Researcher: The binder covers an arginine-rich surface of an ArsR-family transcriptional regulator, running from a set of strands across a neighbouring helix. It is an antibody Fv.
Target: MSPLESSRQAPADAALLFAALGDTTRLEIVSRLADGRPRSIAQLTEGLALTRQGVAKHLTVLERAGVVASRRVGREHRFAVRPEAIVTARRYLDRVSEQWDDALWRLKSFVEV
Starting design: VH: DVQLQESGPSLVKPSQTLSLTCSVTGDPDLAWYLSWIRKFPGNRLEYMGYVFTDDLENYNPSLKSRISITRDTSKNQYYLDLNSVTTEDTATYYCANVWLEYWGQGTLVTVSA VL: DIVLTQSPATLSVTPGNSVSLSCRASQSVYKVLHWYQQKSHESPRLLIKFASTLQSGIPSRFSGSGSGTDFTLSINSVETEDFGMYFCQQSDPNTRTFGGGTKLEIK

Predicted complex (target, then binder):
């Protein structure tokens, strides 16, 4: 059961996800993909101080981390954000924010006498 | 800026396969990940699943043994096959992008002897 | 599976009054909860995403709040065009489910 699930469609682990996003260029690439539209390497390279080969290298890191997926369309590969990556990131940030709110509420209650 | 249109039979007999087509016109990049949703009599909505590539699909676990969502990128068409239908599969079927922002008009499929 | 329970099932309101619709999840969905409107003979329309973010093109009289298990859709000063069905929907990495809906009708 678990090996089959882990070999297909496994969502990105939050640690791997955020590690892959820990780079200024990869954050910019993901930002360009955030609207859900697929884009080619050429499109993602426009306005970056990198070659297409350099951008392709970053996309490989993002794909291995489960942040993006690629599909061949005609002669080019196009990349899009994986829906599961968006959900994983949002759930983690919401959970931490919720825990922080609880801690602040307890602190507020303790200080206000 | 994207148009989604479901088509297929309106009547299917029990034990047969329900097969529907979603045609994408306009900007196909807005429906890069394509989902199917159905609405039963009584206004209950059920998310059925989506497809991205041959290796990347996500199906509702309750339908996993009977459902297939496939695509033909050369025609900008996506397909739903639901095997072994019963009268409980009578519903209005919608295609939509994975973010559920753009929806087709829906097509009513009745499963009846 | 995560069950979303919407209440009330039907809500009658006079245009101009304000209403609140409830959606409760069987377990925390954090803020990954969305609201849809469906009028008769139309497809569902996204209103609110991620609990509180208003979708582009949706009137500001609609708002959403909540996190975890309890969520609210508010309509300030209901207009005649607002009558119809309202659904909440959650997304987690493995599943997407809808609530049973609330019918908003004229009083």
């Amino acid at each position: 059961m678990s090996p089959l699930e882990s070999s297909r469609q496994a969502p990105a682990d939050a640690a791997l996800l955020f590690a892959a996003l820990g780079d200024t260029t990869r954050l910019e690439i993901v930002s360009r993909l955030a609207d859900g539209r697929p884009r080619s390497i050429a499109q993602l390279t426009e306005g970056l101080a990198l070659t297409r080969q350099g951008v392709a290298k970053h996309l490989t890191v993002l794909e291995r981390a489960g942040v993006v997926a690629s599909r061949r369309v005609g002669r080019e590969h196009r990349f899009a954000v994986r829906p599961e990556a968006i959900v994983t990131a949002r759930r983690y940030l919401d959970r931490v924010s919720e825990q922080w709110d609880d801690a602040l509420w307890r602190l507020k209650s303790f200080v206000e006498v | 800026d994207v148009q989604l249109q479901e088509s297929g039979p309106s009547l299917v007999k029990p034990s047969q396969t329900l097969s529907l087509t979603c045609s994408v016109t306009g900007d196909p990049d807005l429906a890069w990940y394509l989902s199917w949703i159905r609405k039963f009599p009584g206004n209950r909505l059920e998310y059925m699943g989506y497809v991205f590539t041959d290796d990347l699909e996500n199906y509702n676990p309750s339908l996993k043994s009977r459902i297939s969502i496939t695509r033909d990128t050369s025609k900008n068409q996506y397909y739903l096959d639901l095997n072994s239908v019963t009268t409980e599969d009578t519903a209005t079927y919608y295609c939509a992008n994975v973010w559920l922002e753009y929806w087709g008009q829906g097509t009513l499929v009745t499963v009846s002897a | 599976d995560i069950v979303l329970t919407q209440s009330p099932a039907t809500l009658s309101v006079t245009p101009g009054n304000s209403v609140s619709l409830s959606c409760r999840a069987s377990q925390s969905v954090y803020k990954v909860l969305h609201w849809y409107q469906q009028k008769s003979h139309e497809s569902p329309r996204l209103l609110i995403k991620f609990a509180s973010t208003l979708q582009s093109g949706i009137p500001s009289r609609f708002s959403g709040s909540g996190s975890g298990t309890d969520f609210t859709l508010s309509i300030n000063s209901v207009e005649t065009e607002d009558f119809g069905m309202y659904f909440c929907q959650q997304s987690d990495p493995n599943t997407r489910t809808f609530g049973g809906g609330t019918k908003l009708e004229i009083k």

Modeller: All structures and binding effects here are predicted by computation, not measured. H: and L: mark the binder's heavy and light chains, each numbered sequentially, and residues without a prefix belong to the target.

Researcher: What does L:Lys31Trp do in CDR-L1?

Modeller: The modelled interaction gets weaker, so the starting design stays. The lysine lies against Asp94 and hydrogen-bonds to it through its backbone. Tryptophan has no reliable placement, so I can only infer that a flexible, positive side chain suits this acidic neighbour better than a bulky ring.

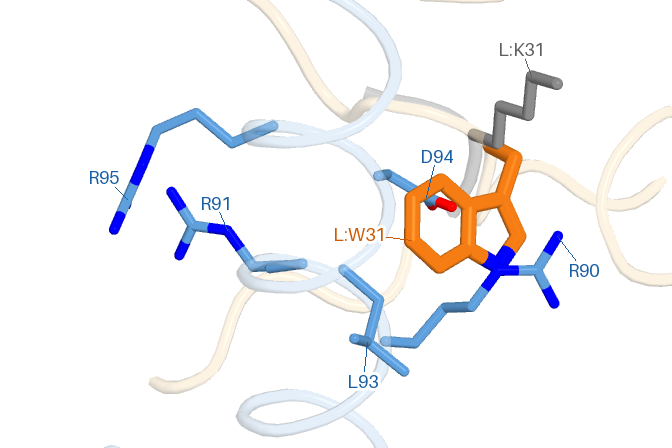
L:Lys31Trp overlaid on the earlier pose near Arg90, Arg91 and Asp94, with the old side chain gray, the new one orange and target residues blue. Only one of the repeated predictions is pictured each time, with dashes for its possible hydrogen bonds; the text follows the consensus of the predictions, so the two can differ.

Researcher: And H:Leu30Ile/H:Tyr33Glu in CDR-H1?

Modeller: This pair weakens the modelled interaction and is dropped. H:Leu30 rests on Arg37, while H:Tyr33 covers Ala80 and Pro83 and hydrogen-bonds to the Val81 backbone. The variant's pose is uncertain. A charge may fit that nonpolar patch poorly, but either replacement could be responsible.

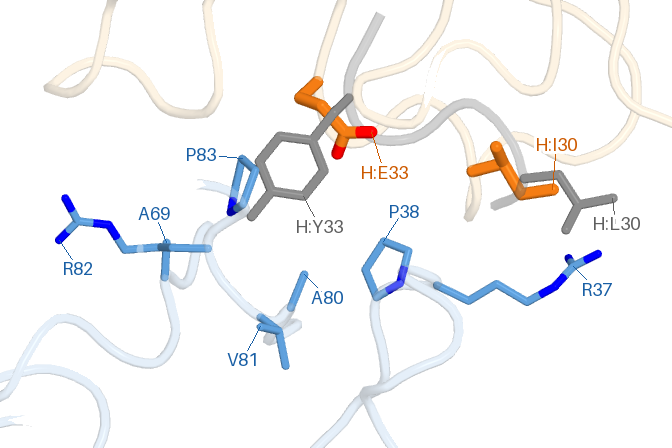
H:Leu30Ile/H:Tyr33Glu near Arg37, Ala80, Val81 and Pro83.

Researcher: What about L:Tyr30Gly in CDR-L1?

Modeller: The modelled interaction gets stronger, and this becomes the working design. Tyrosine lies along Arg91, Asp94 and Arg95, whereas glycine only grazes Asp94 and Glu98. L:Pro93 also loses touch with Arg91. Lost contacts don't explain a gain, though glycine may let the loop settle more comfortably against the helix.

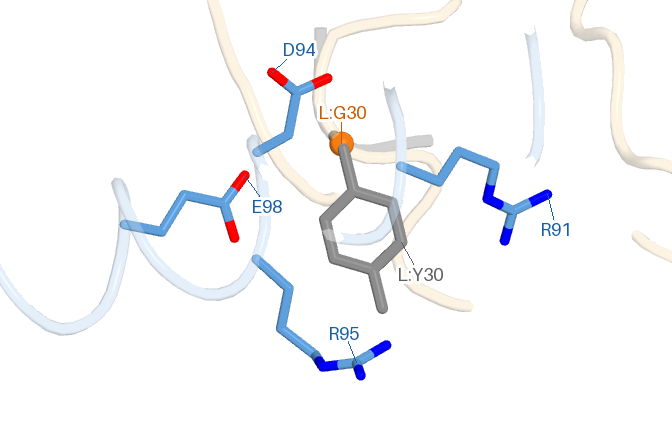
L:Tyr30Gly beside Arg91, Asp94, Arg95 and Glu98.

Researcher: How does H:Tyr33Met/L:Val32Gln fare?

Modeller: It leaves the modelled interaction much weaker and is discarded. Methionine lacks the ring that meets Pro83 and the hydroxyl that can bond to Val81. Glutamine puts a polar group where valine nestles against Arg90 and Arg91. With no dependable pose, I can't separate their effects.

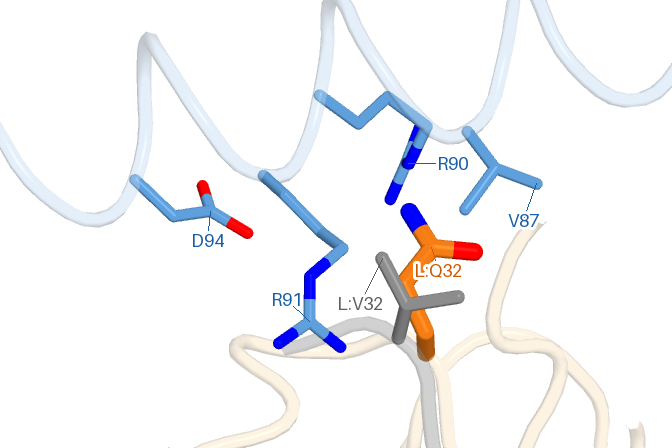
L:Val32Gln near Val87, Arg90, Arg91 and Asp94.

Researcher: And H:Leu30Val/H:Tyr33Arg?

Modeller: Again the modelled interaction is far weaker, and the working design stands. Valine shortens the side chain resting on Arg37, and arginine replaces the ring at Pro83 with a positive charge on an already basic surface. That may be unfavorable, but the pose is unresolved and neither replacement is isolated.

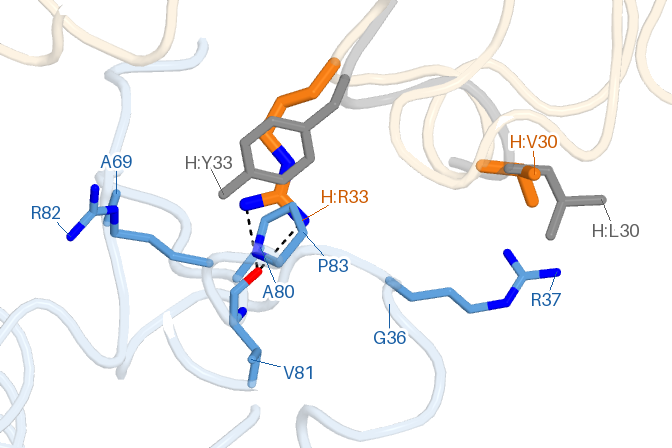
H:Leu30Val/H:Tyr33Arg near Arg37, Val81 and Pro83.

Researcher: In CDR-H2, what comes of H:Thr53Asn/H:Asp54Glu?

Modeller: A stronger modelled interaction, so both are carried forward. Threonine leans on Arg71, while asparagine just brushes Ser70. Neither acid at H:54 makes a lasting contact. Nearby, H:Tyr50 gains packing against Glu84, so the benefit may come indirectly from how the loop sits.

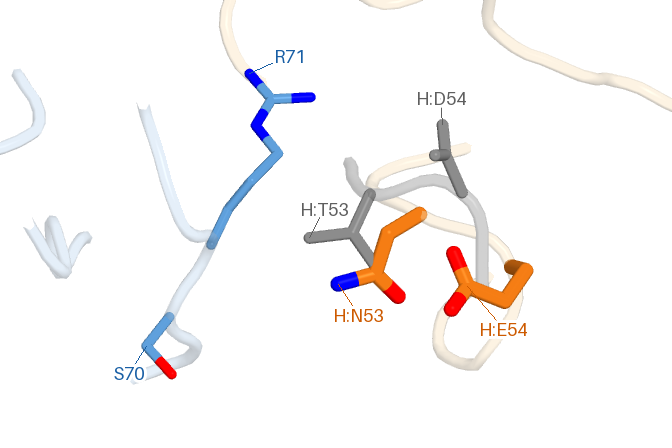
H:Thr53Asn/H:Asp54Glu near Ser70 and Arg71.

Researcher: What about H:Phe52Val, in the same loop?

Modeller: The modelled interaction strengthens, and valine joins the working design. It gives up the ring's contacts with Ala69, Ser70 and Arg71 but keeps the backbone hydrogen bond to Arg71. H:Val51 gains a backbone bond there too. H:Tyr33 moves its hydrogen bond from Val81 to Ala80, and L:Gly68 loses one to Glu98. A smaller side chain plausibly lets the loop approach the strand.

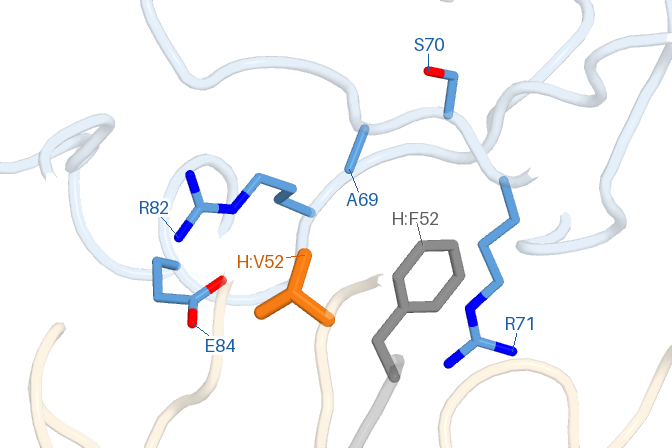
H:Phe52Val beside Ala69, Ser70 and Arg71.

Researcher: And H:Tyr33Trp/H:Leu100Phe?

Modeller: Together they make the modelled interaction stronger, and both are kept. Tryptophan retains Ala80 and Pro83, extends to Ala69 and Arg71, and hydrogen-bonds to the backbone of Val81 instead of Ala80. L:Val32 loses contact with Val87. The broader ring is an appealing explanation, but H:100 in CDR-H3 could contribute despite making no steady target contact before or after.

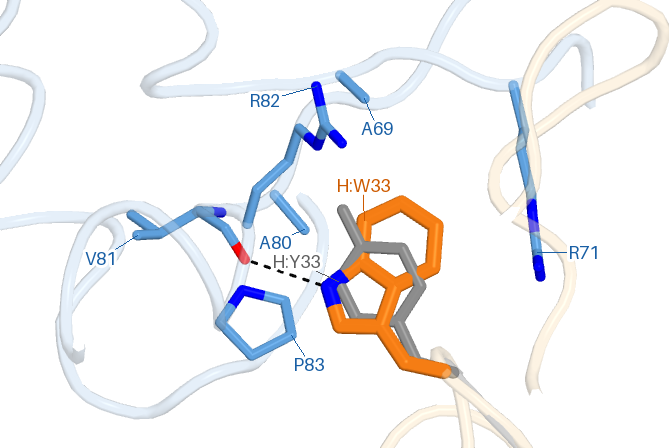
H:Tyr33Trp among Ala69, Arg71, Ala80, Val81 and Pro83.

Researcher: Does L:Asp92Thr matter in CDR-L3?

Modeller: The modelled interaction is about the same, so aspartate stays. Both residues only skim Val87 and Arg91, which suggests the charge contributes little. L:Gln90 loses its hydrogen bond to Arg91 without an evident cost.

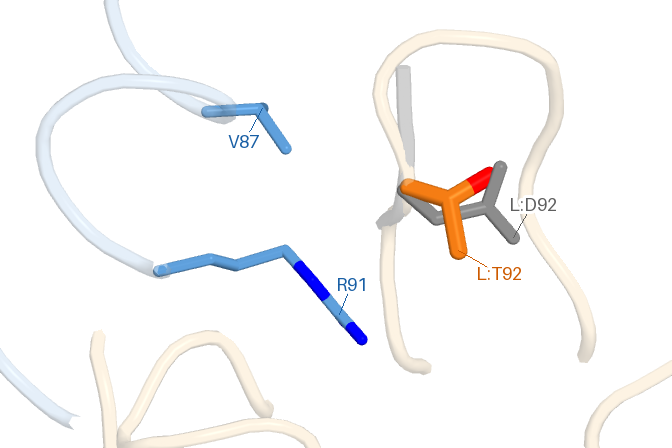
L:Asp92Thr near Val87 and Arg91.

Researcher: What happens with H:Trp32Asp/H:Val52Phe?

Modeller: The modelled interaction gets weaker, and neither is adopted. H:Trp32 spreads over Pro38, Arg71, Val73 and Arg78. Aspartate keeps Pro38 and forms a salt bridge with Arg71, but gives up the wider coverage. Phenylalanine adds contacts, including Phe79 and Ala80, yet the pose shifts and H:Asp29 loses its salt bridge to Arg37. The new contacts apparently don't repay the disruption.

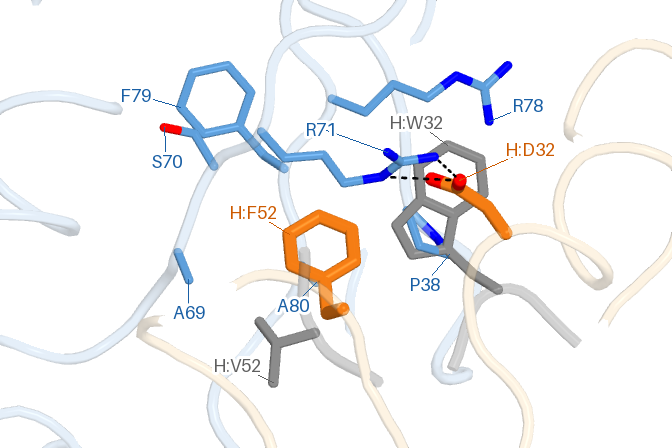
H:Trp32Asp/H:Val52Phe near Pro38, Arg71, Arg78 and Phe79, with the old binder overlaid on the new pose.

Researcher: And H:Val52Leu alone?

Modeller: Leucine weakens the modelled interaction, so valine remains. The backbone bond to Arg71 survives and the side chain now reaches Arg82, so the contacts don't account for the decline. Since valine also outperforms phenylalanine, I infer that this position prefers something compact.

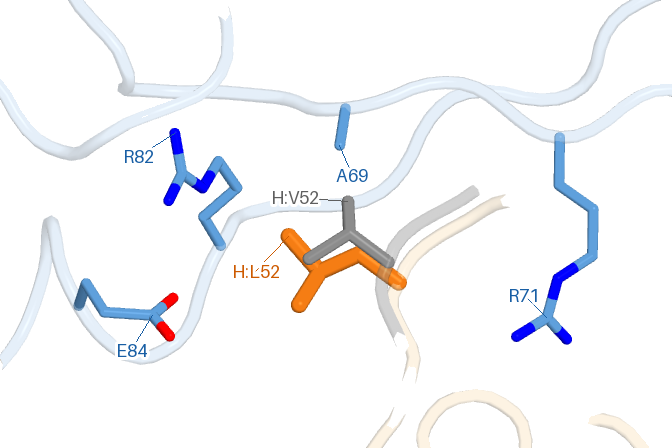
H:Val52Leu near Ala69, Arg71 and Arg82.

Researcher: What about H:Trp33Tyr/H:Asp55Arg?

Modeller: There is little change in the modelled interaction, and the working design holds. Tyrosine loses Ala69 and Arg71 but still covers Ala80 and Pro83, with hydrogen bonds to the Ala80 and Val81 backbones. H:Asp55 only grazes Arg8, and arginine finds no steady partner. H:Glu54 gains a bond to the Arg72 backbone, so gains and losses may cancel.

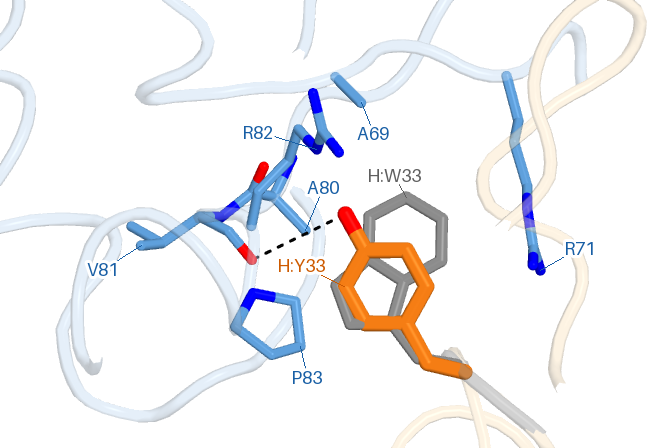
H:Trp33Tyr near Ala69, Ala80, Val81 and Pro83.

Researcher: And H:Pro28Ile/H:Trp33Tyr?

Modeller: The modelled interaction stays roughly level, and the pair is not kept. Neither residue at H:28 engages the target steadily. Tyrosine again covers Ala80 and Pro83, bonding to the Ala80 backbone. H:Asp29 loses its hold on Arg37, while L:Ser28 gains a hydrogen bond to Glu98. Either ring seems workable at H:33, which cautions against crediting tryptophan alone for the earlier gain.

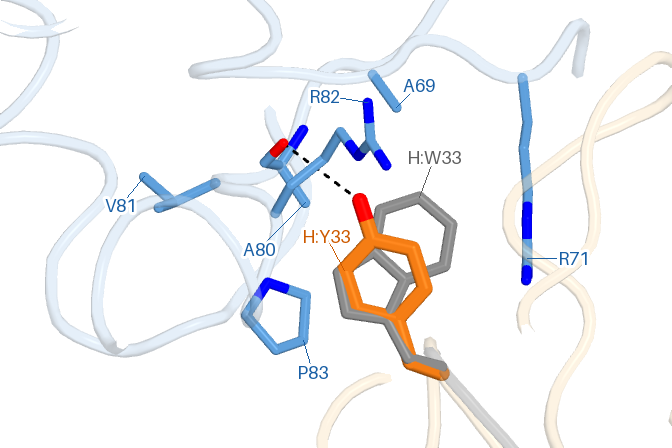
H:Trp33Tyr beside Arg71, Ala80, Val81 and Pro83.

Researcher: How about H:Leu56Ile/L:Ser28Gln?

Modeller: The modelled interaction is essentially unchanged, so neither goes forward. Isoleucine keeps leucine's contact with Arg8 but not with Gln9. L:28 bonds to Arg91 through its backbone, which glutamine can do as well as serine.

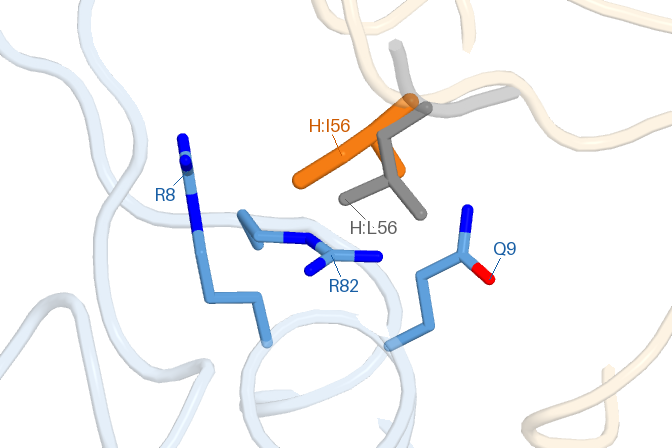
H:Leu56Ile near Arg8, Gln9 and Arg82.

Researcher: What does H:Tyr50Asp do in CDR-H2?

Modeller: The modelled interaction becomes much weaker, and tyrosine stays. Its ring lies against Pro83 and Glu84, and it hydrogen-bonds to Glu84. Aspartate loses all of that and sets a negative charge near the glutamate, probably causing repulsion. H:Trp32 also loses its Val73 contact and its backbone bond to Arg71.

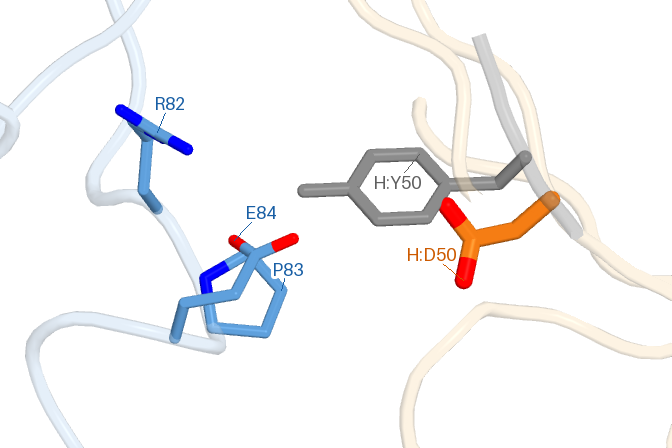
H:Tyr50Asp beside Arg82, Pro83 and Glu84.

Researcher: And H:Tyr50Asp/H:Leu56Gln?

Modeller: This too gives a far weaker modelled interaction and is set aside. Aspartate now has no steady contact, and glutamine leaves Arg8 and Gln9 to brush Ala69, Ser70 and Arg82. H:Trp32 slips off Val73 and Arg78. The large drop recurs without a close pairing of acids, so losing tyrosine's own contacts probably matters beyond any repulsion.

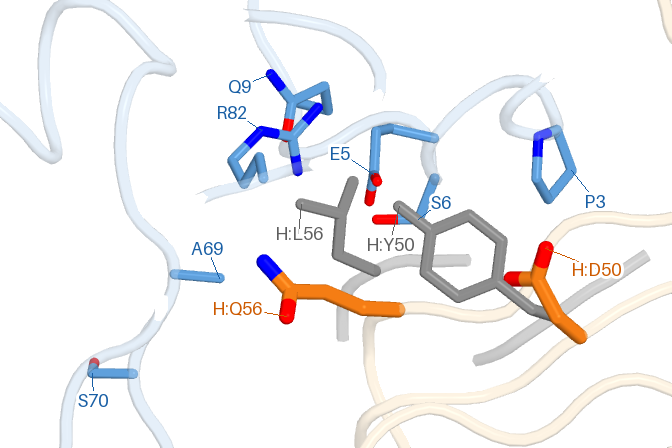
H:Tyr50Asp/H:Leu56Gln near Gln9, Ala69, Ser70 and Arg82.

Researcher: Which design is best overall?

Modeller: The one carrying H:Tyr33Trp/H:Phe52Val/H:Thr53Asn/H:Asp54Glu/H:Leu100Phe/L:Tyr30Gly. Its modelled interaction is much stronger than the starting design's, and its interface is confidently predicted.
Final design: VH: DVQLQESGPSLVKPSQTLSLTCSVTGDPDLAWWLSWIRKFPGNRLEYMGYVVNEDLENYNPSLKSRISITRDTSKNQYYLDLNSVTTEDTATYYCANVWFEYWGQGTLVTVSA VL: DIVLTQSPATLSVTPGNSVSLSCRASQSVGKVLHWYQQKSHESPRLLIKFASTLQSGIPSRFSGSGSGTDFTLSINSVETEDFGMYFCQQSDPNTRTFGGGTKLEIK

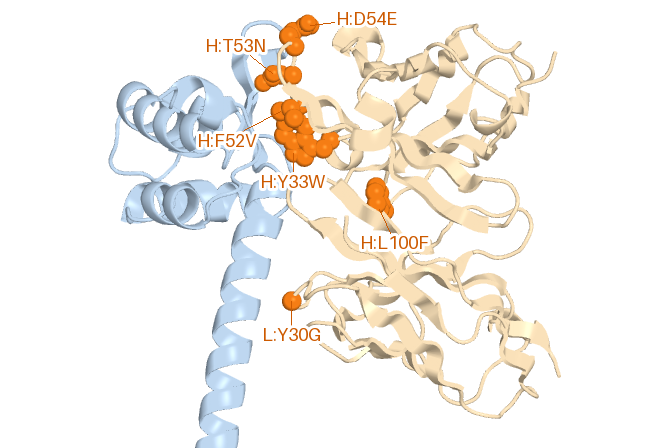
The whole final complex, with the target pale blue, the binder pale orange and side chains that differ from the start as orange spheres.

Researcher: So what does this target want from a binder?

Modeller: The predictions favor aromatic coverage of the strands and the start of the helix. That means tyrosine at H:50 against Pro83 and Glu84, the best-supported preference, tryptophan or tyrosine at H:33 over Ala80 and Pro83, and probably tryptophan at H:32 across Pro38, Arg71 and Val73. They also favor small residues beside these contacts: valine at H:52, where the backbone bonds to Arg71, and glycine at L:30, next to the lysine that meets Asp94.

H:Asp27 and H:Asp29 pair with Arg37, H:Trp99 covers Pro83 and Ile86, and L:Val32 and L:Phe50 rest on Arg90, although none of these is varied alone.

The predictions argue against aspartate at H:50, tryptophan at L:31 and larger side chains at H:52 or L:30, and more tentatively against giving up the rings at H:32 and H:33. On this surface, extra contacts alone don't ensure stronger predicted binding.